# Sequence edits in a minibinder for a Fundidesulfovibrio cytidylyltransferase domain-containing protein

The target was a cytidylyltransferase domain-containing protein from Fundidesulfovibrio.

Target sequence: MRSGLLAIVPARGGSKGLPRKNLLDLGGKPLLAHSIAAALATPGIERVVVSTEDEDIARAARQWGAEVPFMRPAELARDESLLGEAVEHALEALAGQGYRPRAYCLLPPSHPFRHLEMMEELAASALEGFATVGTVRRMAPRTYFEPDGARYAPPELEQGPYFRPYGLFAAASLVPASRHFTREISDPAGLVDIDHAEDLLRARRILAANLFDARTGYLGCCW

Starting binder sequence: MKLKVKYDKEKGLYMVLKIGDSTYIVDIKDDEVHILYSGKKLNKSLLKKVEKLAKRIYEEFKKLE

This is the structural model for those sequences.
């Protein structure tokens, strides 16, 4: 079969912080459509598959050009469910249909701003034989206090920078490898992660102000 | 240009290369290679050179074990 990259867009129907968020409007299309569009535009991504248990989301996914070749079992769509379980299910279902990609990438819809230059770099890396390709963001060190109440940072924390996983792009090779590539995301558009109404409002303001370019990313002057 | 190289039996090889607004961090432990890039635009040619350099240093340090 083809040796390209499979994009999996995990889009369950439920969301505690923002009901039905994957279907809410952002710039004239549903939230999940932004991830679908970015994946469809990316060289090296040969199939874009939405994993969902929800029929309305499946319908929207197909309308916006993704495939829904299986439905995610409801037990894998609960709040406590792991994305890894959804990935395993998707890969098993597709293997049963005769499709085995070289690698997959996971593109959660909560990150609507994925510009093409970045996607090209990450997708090419995922096909270059890395075991994993991921994204991180900076984190602030924890604040510590001296006995007199003065703040300080312990020496190991002062040596930063410190990073935490960030789910904008996560890819894994289905062929054994021992190299891992990670890219820091530091631009304001890439750092949008939609969990609550205020996040969606921020995303809408970025679009209304024309601060996101689909090819080159965030256009603001101070990042 | 700043280059920092450290080796520790527990943490393995740790190399940081800063050029302009780009940072490349390469860690090697137990033959697992982790590469982190920070910057606005990835330079793939430089990435390959940085990884090759890190692997060469790692192999030389392994010979001292």
């Amino acid at each position: 079969m083809r040796s390209g990259l499979l994009a999996i867009v995990p889009a369950r129907g439920g969301s505690k912080g923002l009901p039905r968020k994957n279907l809410l409007d952002l710039g004239g299309k549903p939230l999940l459509a932004h991830s679908i569009a970015a994946a469809l535009a990316t060289p090296g991504i040969e199939r874009v598959v939405v994993s969902t248990e929800d029929e309305d989301i499946a319908r929207a996914a197909r309308q916006w050009g993704a495939e829904v070749p299986f439905m995610r079992p409801a037990e894998l769509a609960r709040d406590e469910s792991l994305l890894g379980e959804a990935v395993e299910h998707a890969l098993e279902a597709l293997a049963g249909q005769g499709y085995r990609p070289r690698a997959y990438c996971l593109l959660p819809p909560s990150h609507p701003f994925r510009h093409l230059e970045m996607m090209e770099e990450l997708a090419a890396s995922a096909l270059e034989g890395f075991a994993t390709v991921g994204t991180v963001r900076r984190m602030a060190p924890r604040t510590y206090f001296e006995p007199d109440g003065a703040r300080y940072a312990p020496p190991e924390l002062e040596q930063g920078p410190y990073f935490r996983p960030y789910g904008l792009f996560a890819a894994a090779s289905l062929v054994p490898a021992s190299r891992h590539f990670t890219r820091e995301i530091s631009d304001p558009a890439g750092l949008v992660d939609i969990d609550h109404a205020e996040d969606l409002l921020r995303a809408r303001r970025i679009l209304a102000a024309n601060l996101f370019d689909a090819r080159t990313g965030y256009l603001g002057c101070c990042w | 240009m700043k280059l920092k190289v450290k080796y520790d039996k527990e943490k393995g090889l740790y190399m940081v290369l800063k050029i302009g607004d780009s940072t490349y961090i390469v860690d090697i432990k137990d033959d697992e290679v982790h590469i982190l890039y920070s910057g606005k635009k990835l330079n793939k040619s430089l990435l390959k050179k940085v990884e090759k350099l890190a692997k060469r240093i790692y192999e030389e340090f392994k010979k001292l074990e």

All structures and binding outcomes described here were computational predictions, not measurements.

## H to T at position 34 and K to E at position 55

In the binder, H34 on strand 4 lay against target H180, and K55 on the helix sat near the like-charged target R179. Here the two edits sharply lowered predicted binding. No reliable pose emerged. Because glutamate should have relieved the repulsion, loss of the histidine contact was a plausible cause, but neither edit was tested alone.

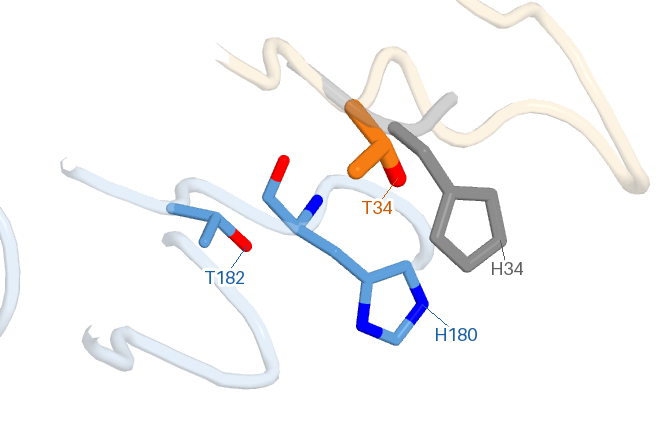
H to T at position 34, overlaid on the parent pose, with the old side chain gray, the new one orange, and target H180 and T182 blue. Only one of the repeated predictions is pictured each time, with dashes for its possible hydrogen bonds; the description keeps to bonds found in a majority of the models.

## Y to H at position 37

Binder Y37, on strand 4, rested against target F181 and R183 and formed backbone hydrogen bonds with T182 and E184. Engineered into the parent sequence, the edit greatly loosened modelled binding. H37 kept the backbone bonds and the F181 contact but lost R183, and the pose shifted. The smaller, more polar ring probably could not cover both target side chains.

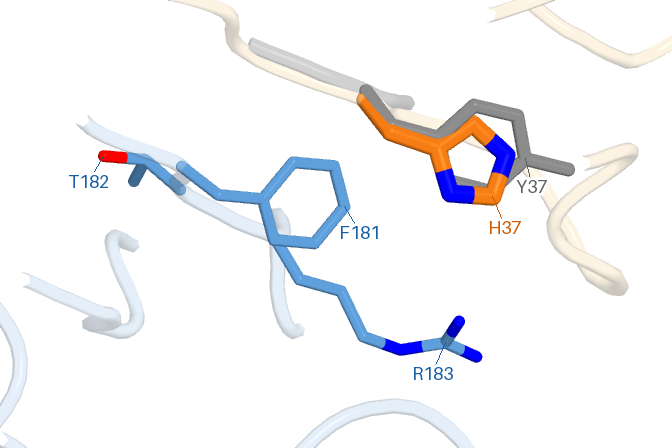
Y to H at position 37, with target F181, T182 and R183.

## I to D at position 35 and Y to Q at position 37

Binder I35 contacted target F130 and F181 and paired with the backbone of H180 and T182, while its strand neighbor Y37 covered target F181 and R183. The edits were predicted to make the binder bind far worse. The candidate could not be placed with confidence. Burying polar groups against aromatic rings was probably costly, although the two effects were not separated.

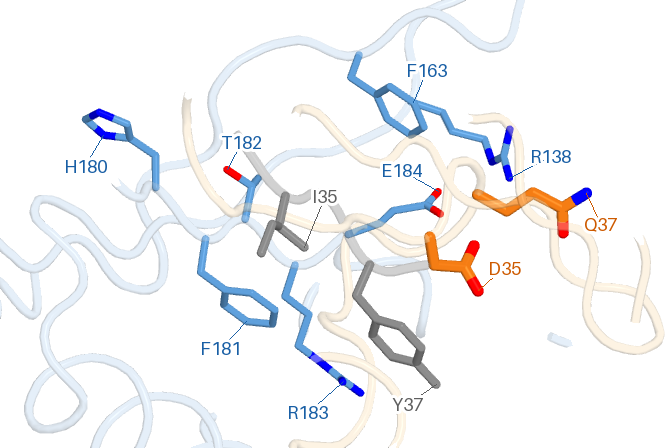
I to D at position 35 and Y to Q at position 37, overlaid on the parent pose, with target residues including H180 through E184.

## V to Q at position 33

Binder V33, on strand 4, touched target R179 and hydrogen-bonded to the backbone of S178 and H180. The computed complex was much less tight than that of the parent sequence. Q33 retained only the H180 backbone bond, the pose shifted, and binder E32 lost its hydrogen bond to target H180. Flexible glutamine may have supported the strand pairing less well than compact valine.

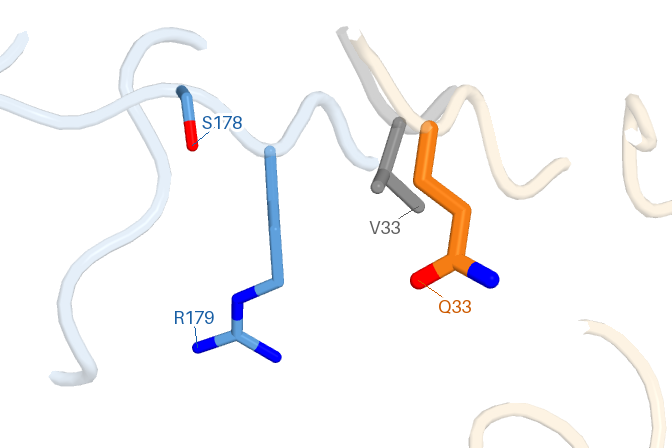
V to Q at position 33, with target S178 and R179.

## V to T at position 33

This edit replaced a methyl group of binder V33, which lay against target R179, with a hydroxyl. Here predicted binding fell steeply, and no dependable pose was found. Threonine has nearly the shape of valine and also suits strands, so the result suggested a need for nonpolar character.

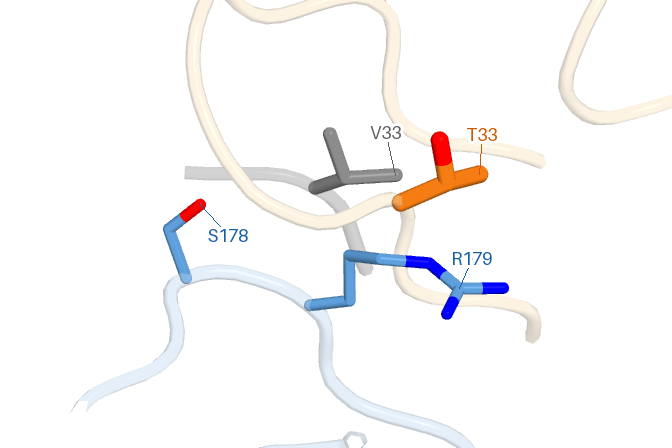
V to T at position 33, overlaid on the parent pose, with target S178 and R179.

## L to A at position 36

Binder L36, on strand 4, nestled against target F163 and T182. Introduced into the parent sequence, alanine greatly weakened expected binding. The binder's placement became uncertain. A single methyl group was probably too short to fill the space left by leucine.

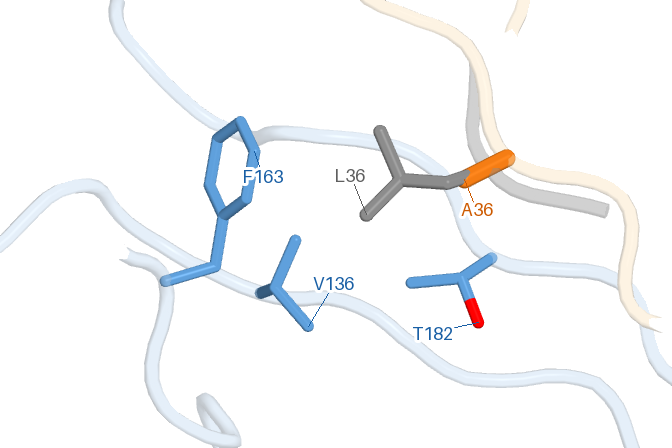
L to A at position 36, with target V136, F163 and T182.

## E to K at position 32 and V to I at position 33

On strand 4, binder E32 touched target S178 and hydrogen-bonded to H180, while binder V33 paired with the backbone of both. The edits made the binder bind far worse in the prediction, leaving no trustworthy pose. Lysine could not replace glutamate as a hydrogen-bond acceptor, and isoleucine may have been too bulky. Either could have been responsible.

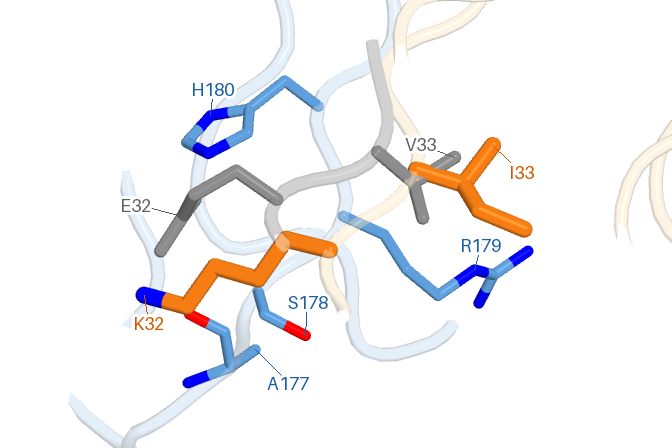
E to K at position 32 and V to I at position 33, overlaid on the parent pose, with target A177 through H180.

## Y to I at position 14

Binder Y14, on strand 2, had no consistent contact with the target. The candidate was predicted to bind more tightly than the parent sequence, and the edit was carried forward. I14 made no consistent contact either, but on binder strand 3, I25 now reached target P154, and D27 formed a salt bridge with target R151. The effect may have been indirect, with isoleucine letting the sheet settle closer to the target.

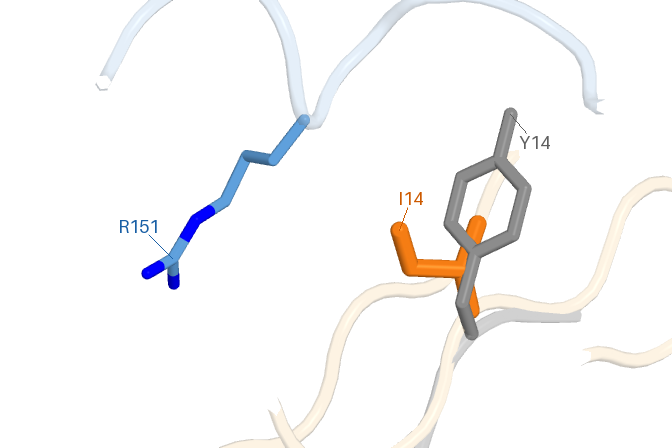
Y to I at position 14, with target R151.

## K to R at position 44

Binder K44, on the helix, only grazed target A124. Here arginine raised predicted binding and joined the parent sequence. R44 lay against target A124, hydrogen-bonded to S125 and the backbone of E121, and formed a salt bridge with E128. Its broad guanidinium group can engage several partners at once, which probably outweighed the loss of packing by binder I25 and D27 against target P154 and R151.

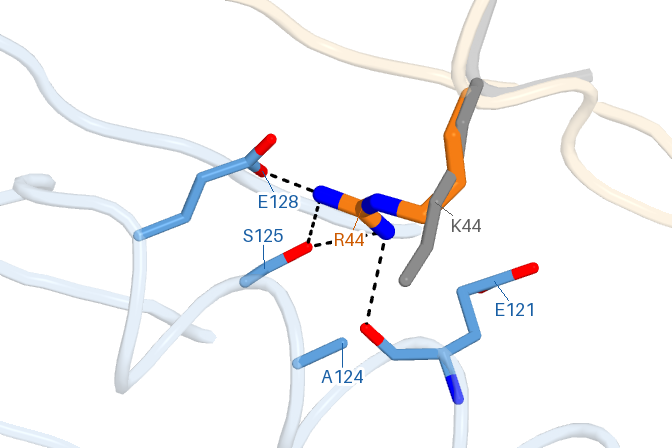
K to R at position 44, with target E121, A124, S125 and E128.

## S to E at position 38 and K to P at position 55

Binder S38, on strand 4, hydrogen-bonded to target E184, and helical K55 lay near target R179. Built into the parent sequence, the edits loosened modelled binding. E38 gained a salt bridge with target R138 and contact with F163, but sat beside the like-charged E184. P55 made no lasting contact, and binder I35 and L42 lost their respective contacts with target F130 and F181. Charge repulsion, distortion of the helix by proline, or both may have contributed.

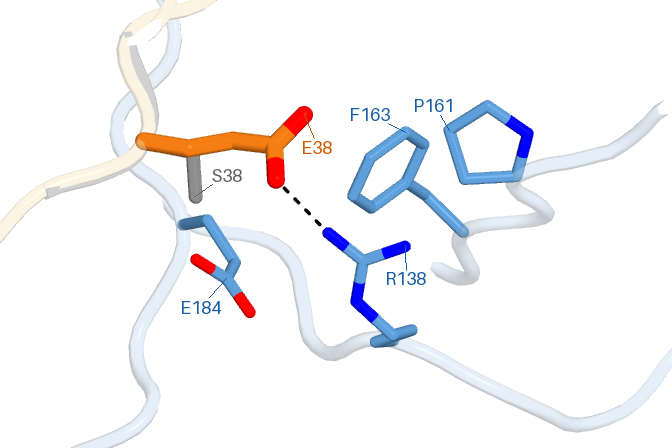
S to E at position 38, with target R138, P161, F163 and E184.

## K to R at position 40 and L to V at position 42

In the binder loop after strand 4, K40 touched target W223 and bonded through its backbone to R183. Binder L42 contacted target E121 and F181. The computed complex was about as tight as that of the parent sequence, and the edits were not kept. R40 added a hydrogen bond to the target W223 backbone, whereas V42 lost F181, and both V42 and binder R44 lacked the earlier hydrogen bonds to target E121. Gains and losses may have cancelled.

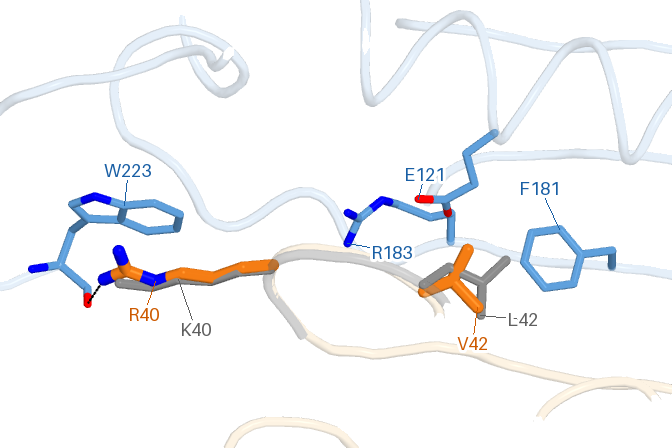
K to R at position 40 and L to V at position 42, with target E121, F181, R183 and W223.

## H to Y at position 34 and L to M at position 47

Binder H34 rested on target H180, and L47, on the binder helix, touched target F181. The edits were expected to make the binder bind much worse. It adopted a different pose, with Y34 against target R164 and M47 lacking a stable contact. Both candidates edited at position 34 fared poorly, which hinted at a preference for histidine, but each carried a second edit.

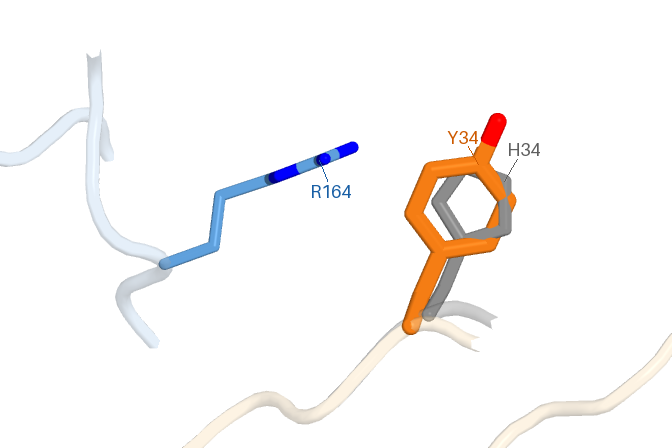
H to Y at position 34, with the parent binder overlaid on the new pose beside target R164.

## I to W at position 25 and D to H at position 27

On binder strand 3, I25 only brushed target F163, and D27 by now had no persistent contact. Here the edits raised computed binding, and both were carried forward. W25 packed against target P161 and F163, while H27 made no regular contact. The large indole ring probably covered nonpolar surface beyond the reach of isoleucine, although its contribution was not isolated.

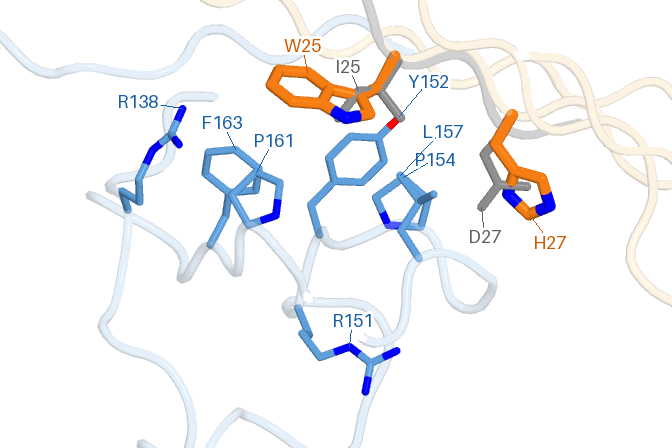
I to W at position 25 and D to H at position 27, with target residues including R151, P161 and F163.

## Y to F at position 37 and R to D at position 56

Binder Y37 lay across target F181 and R183, whereas R56, on the binder helix, had no stable target partner. Placed in the parent sequence, the edits roughly preserved predicted binding and were not retained. F37 kept the packing and backbone bonds of tyrosine, and binder H27 gained contact with target P155. Set beside the histidine result, this suggested that the six-membered ring mattered more than the hydroxyl.

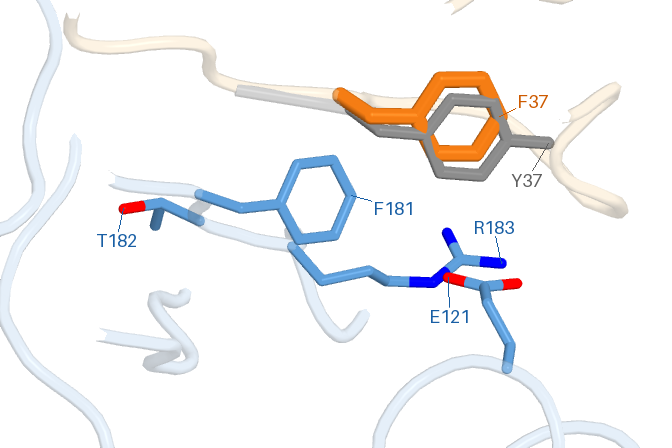
Y to F at position 37, with target E121, F181, T182 and R183.

## R to Y at position 44 and E to T at position 51

On the binder helix, R44 engaged target E121, A124, S125 and E128, and E51 formed a salt bridge with target R179. The edits made the modelled binder bind far worse. Y44 touched the same target residues as arginine but could not form the E128 salt bridge, and T51 lost R179. Removing both charge pairs probably outweighed new contacts from binder I14 and V16 to target P155 and L157, though the share of each edit was unknown.

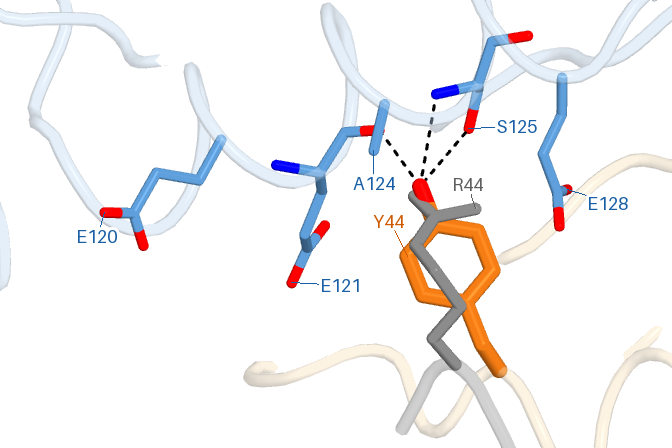
R to Y at position 44, with target E120, E121, A124, S125 and E128.

## Final design and target preferences

The best design combined Y to I at position 14, I to W at position 25, D to H at position 27 and K to R at position 44. It was predicted to bind far better than the start. In its confidently modelled interface, binder I14 also touched target P154 and E156.

Final binder sequence: MKLKVKYDKEKGLIMVLKIGDSTYWVHIKDDEVHILYSGKKLNRSLLKKVEKLAKRIYEEFKKLE

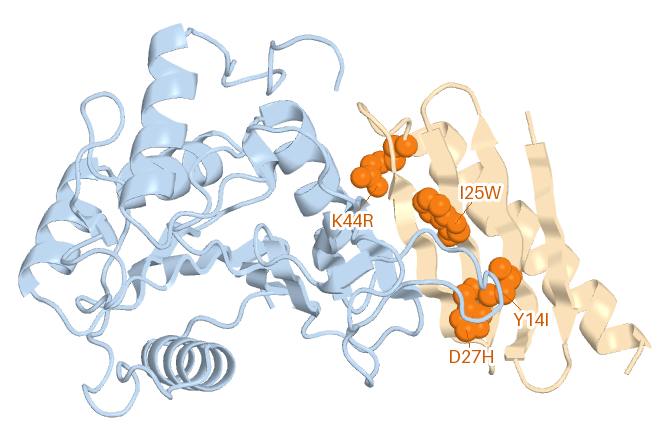
The final complex, with the target pale blue, the binder pale orange and the side chains that differ from the start as orange spheres.

The predictions favored a binder whose strand 4 paired with the target backbone from S178 to E184. That strand did best with valine at position 33, sizeable aliphatic side chains at 35 and 36, and tyrosine or phenylalanine at 37. Keeping binder E32, H34, S38 and L47 also appeared preferable, although the evidence for these, as for I35, came from paired edits.

Around the strand, the predictions favored isoleucine at position 14 and arginine at 44, facing target E128. Less directly, they supported tryptophan at 25, over target P161 and F163, and glutamate at 51, opposite target R179. They disfavored polar replacements at positions 33, 35 and 37, a small side chain at 36, and the combination of an acid at 38 with proline in the helix.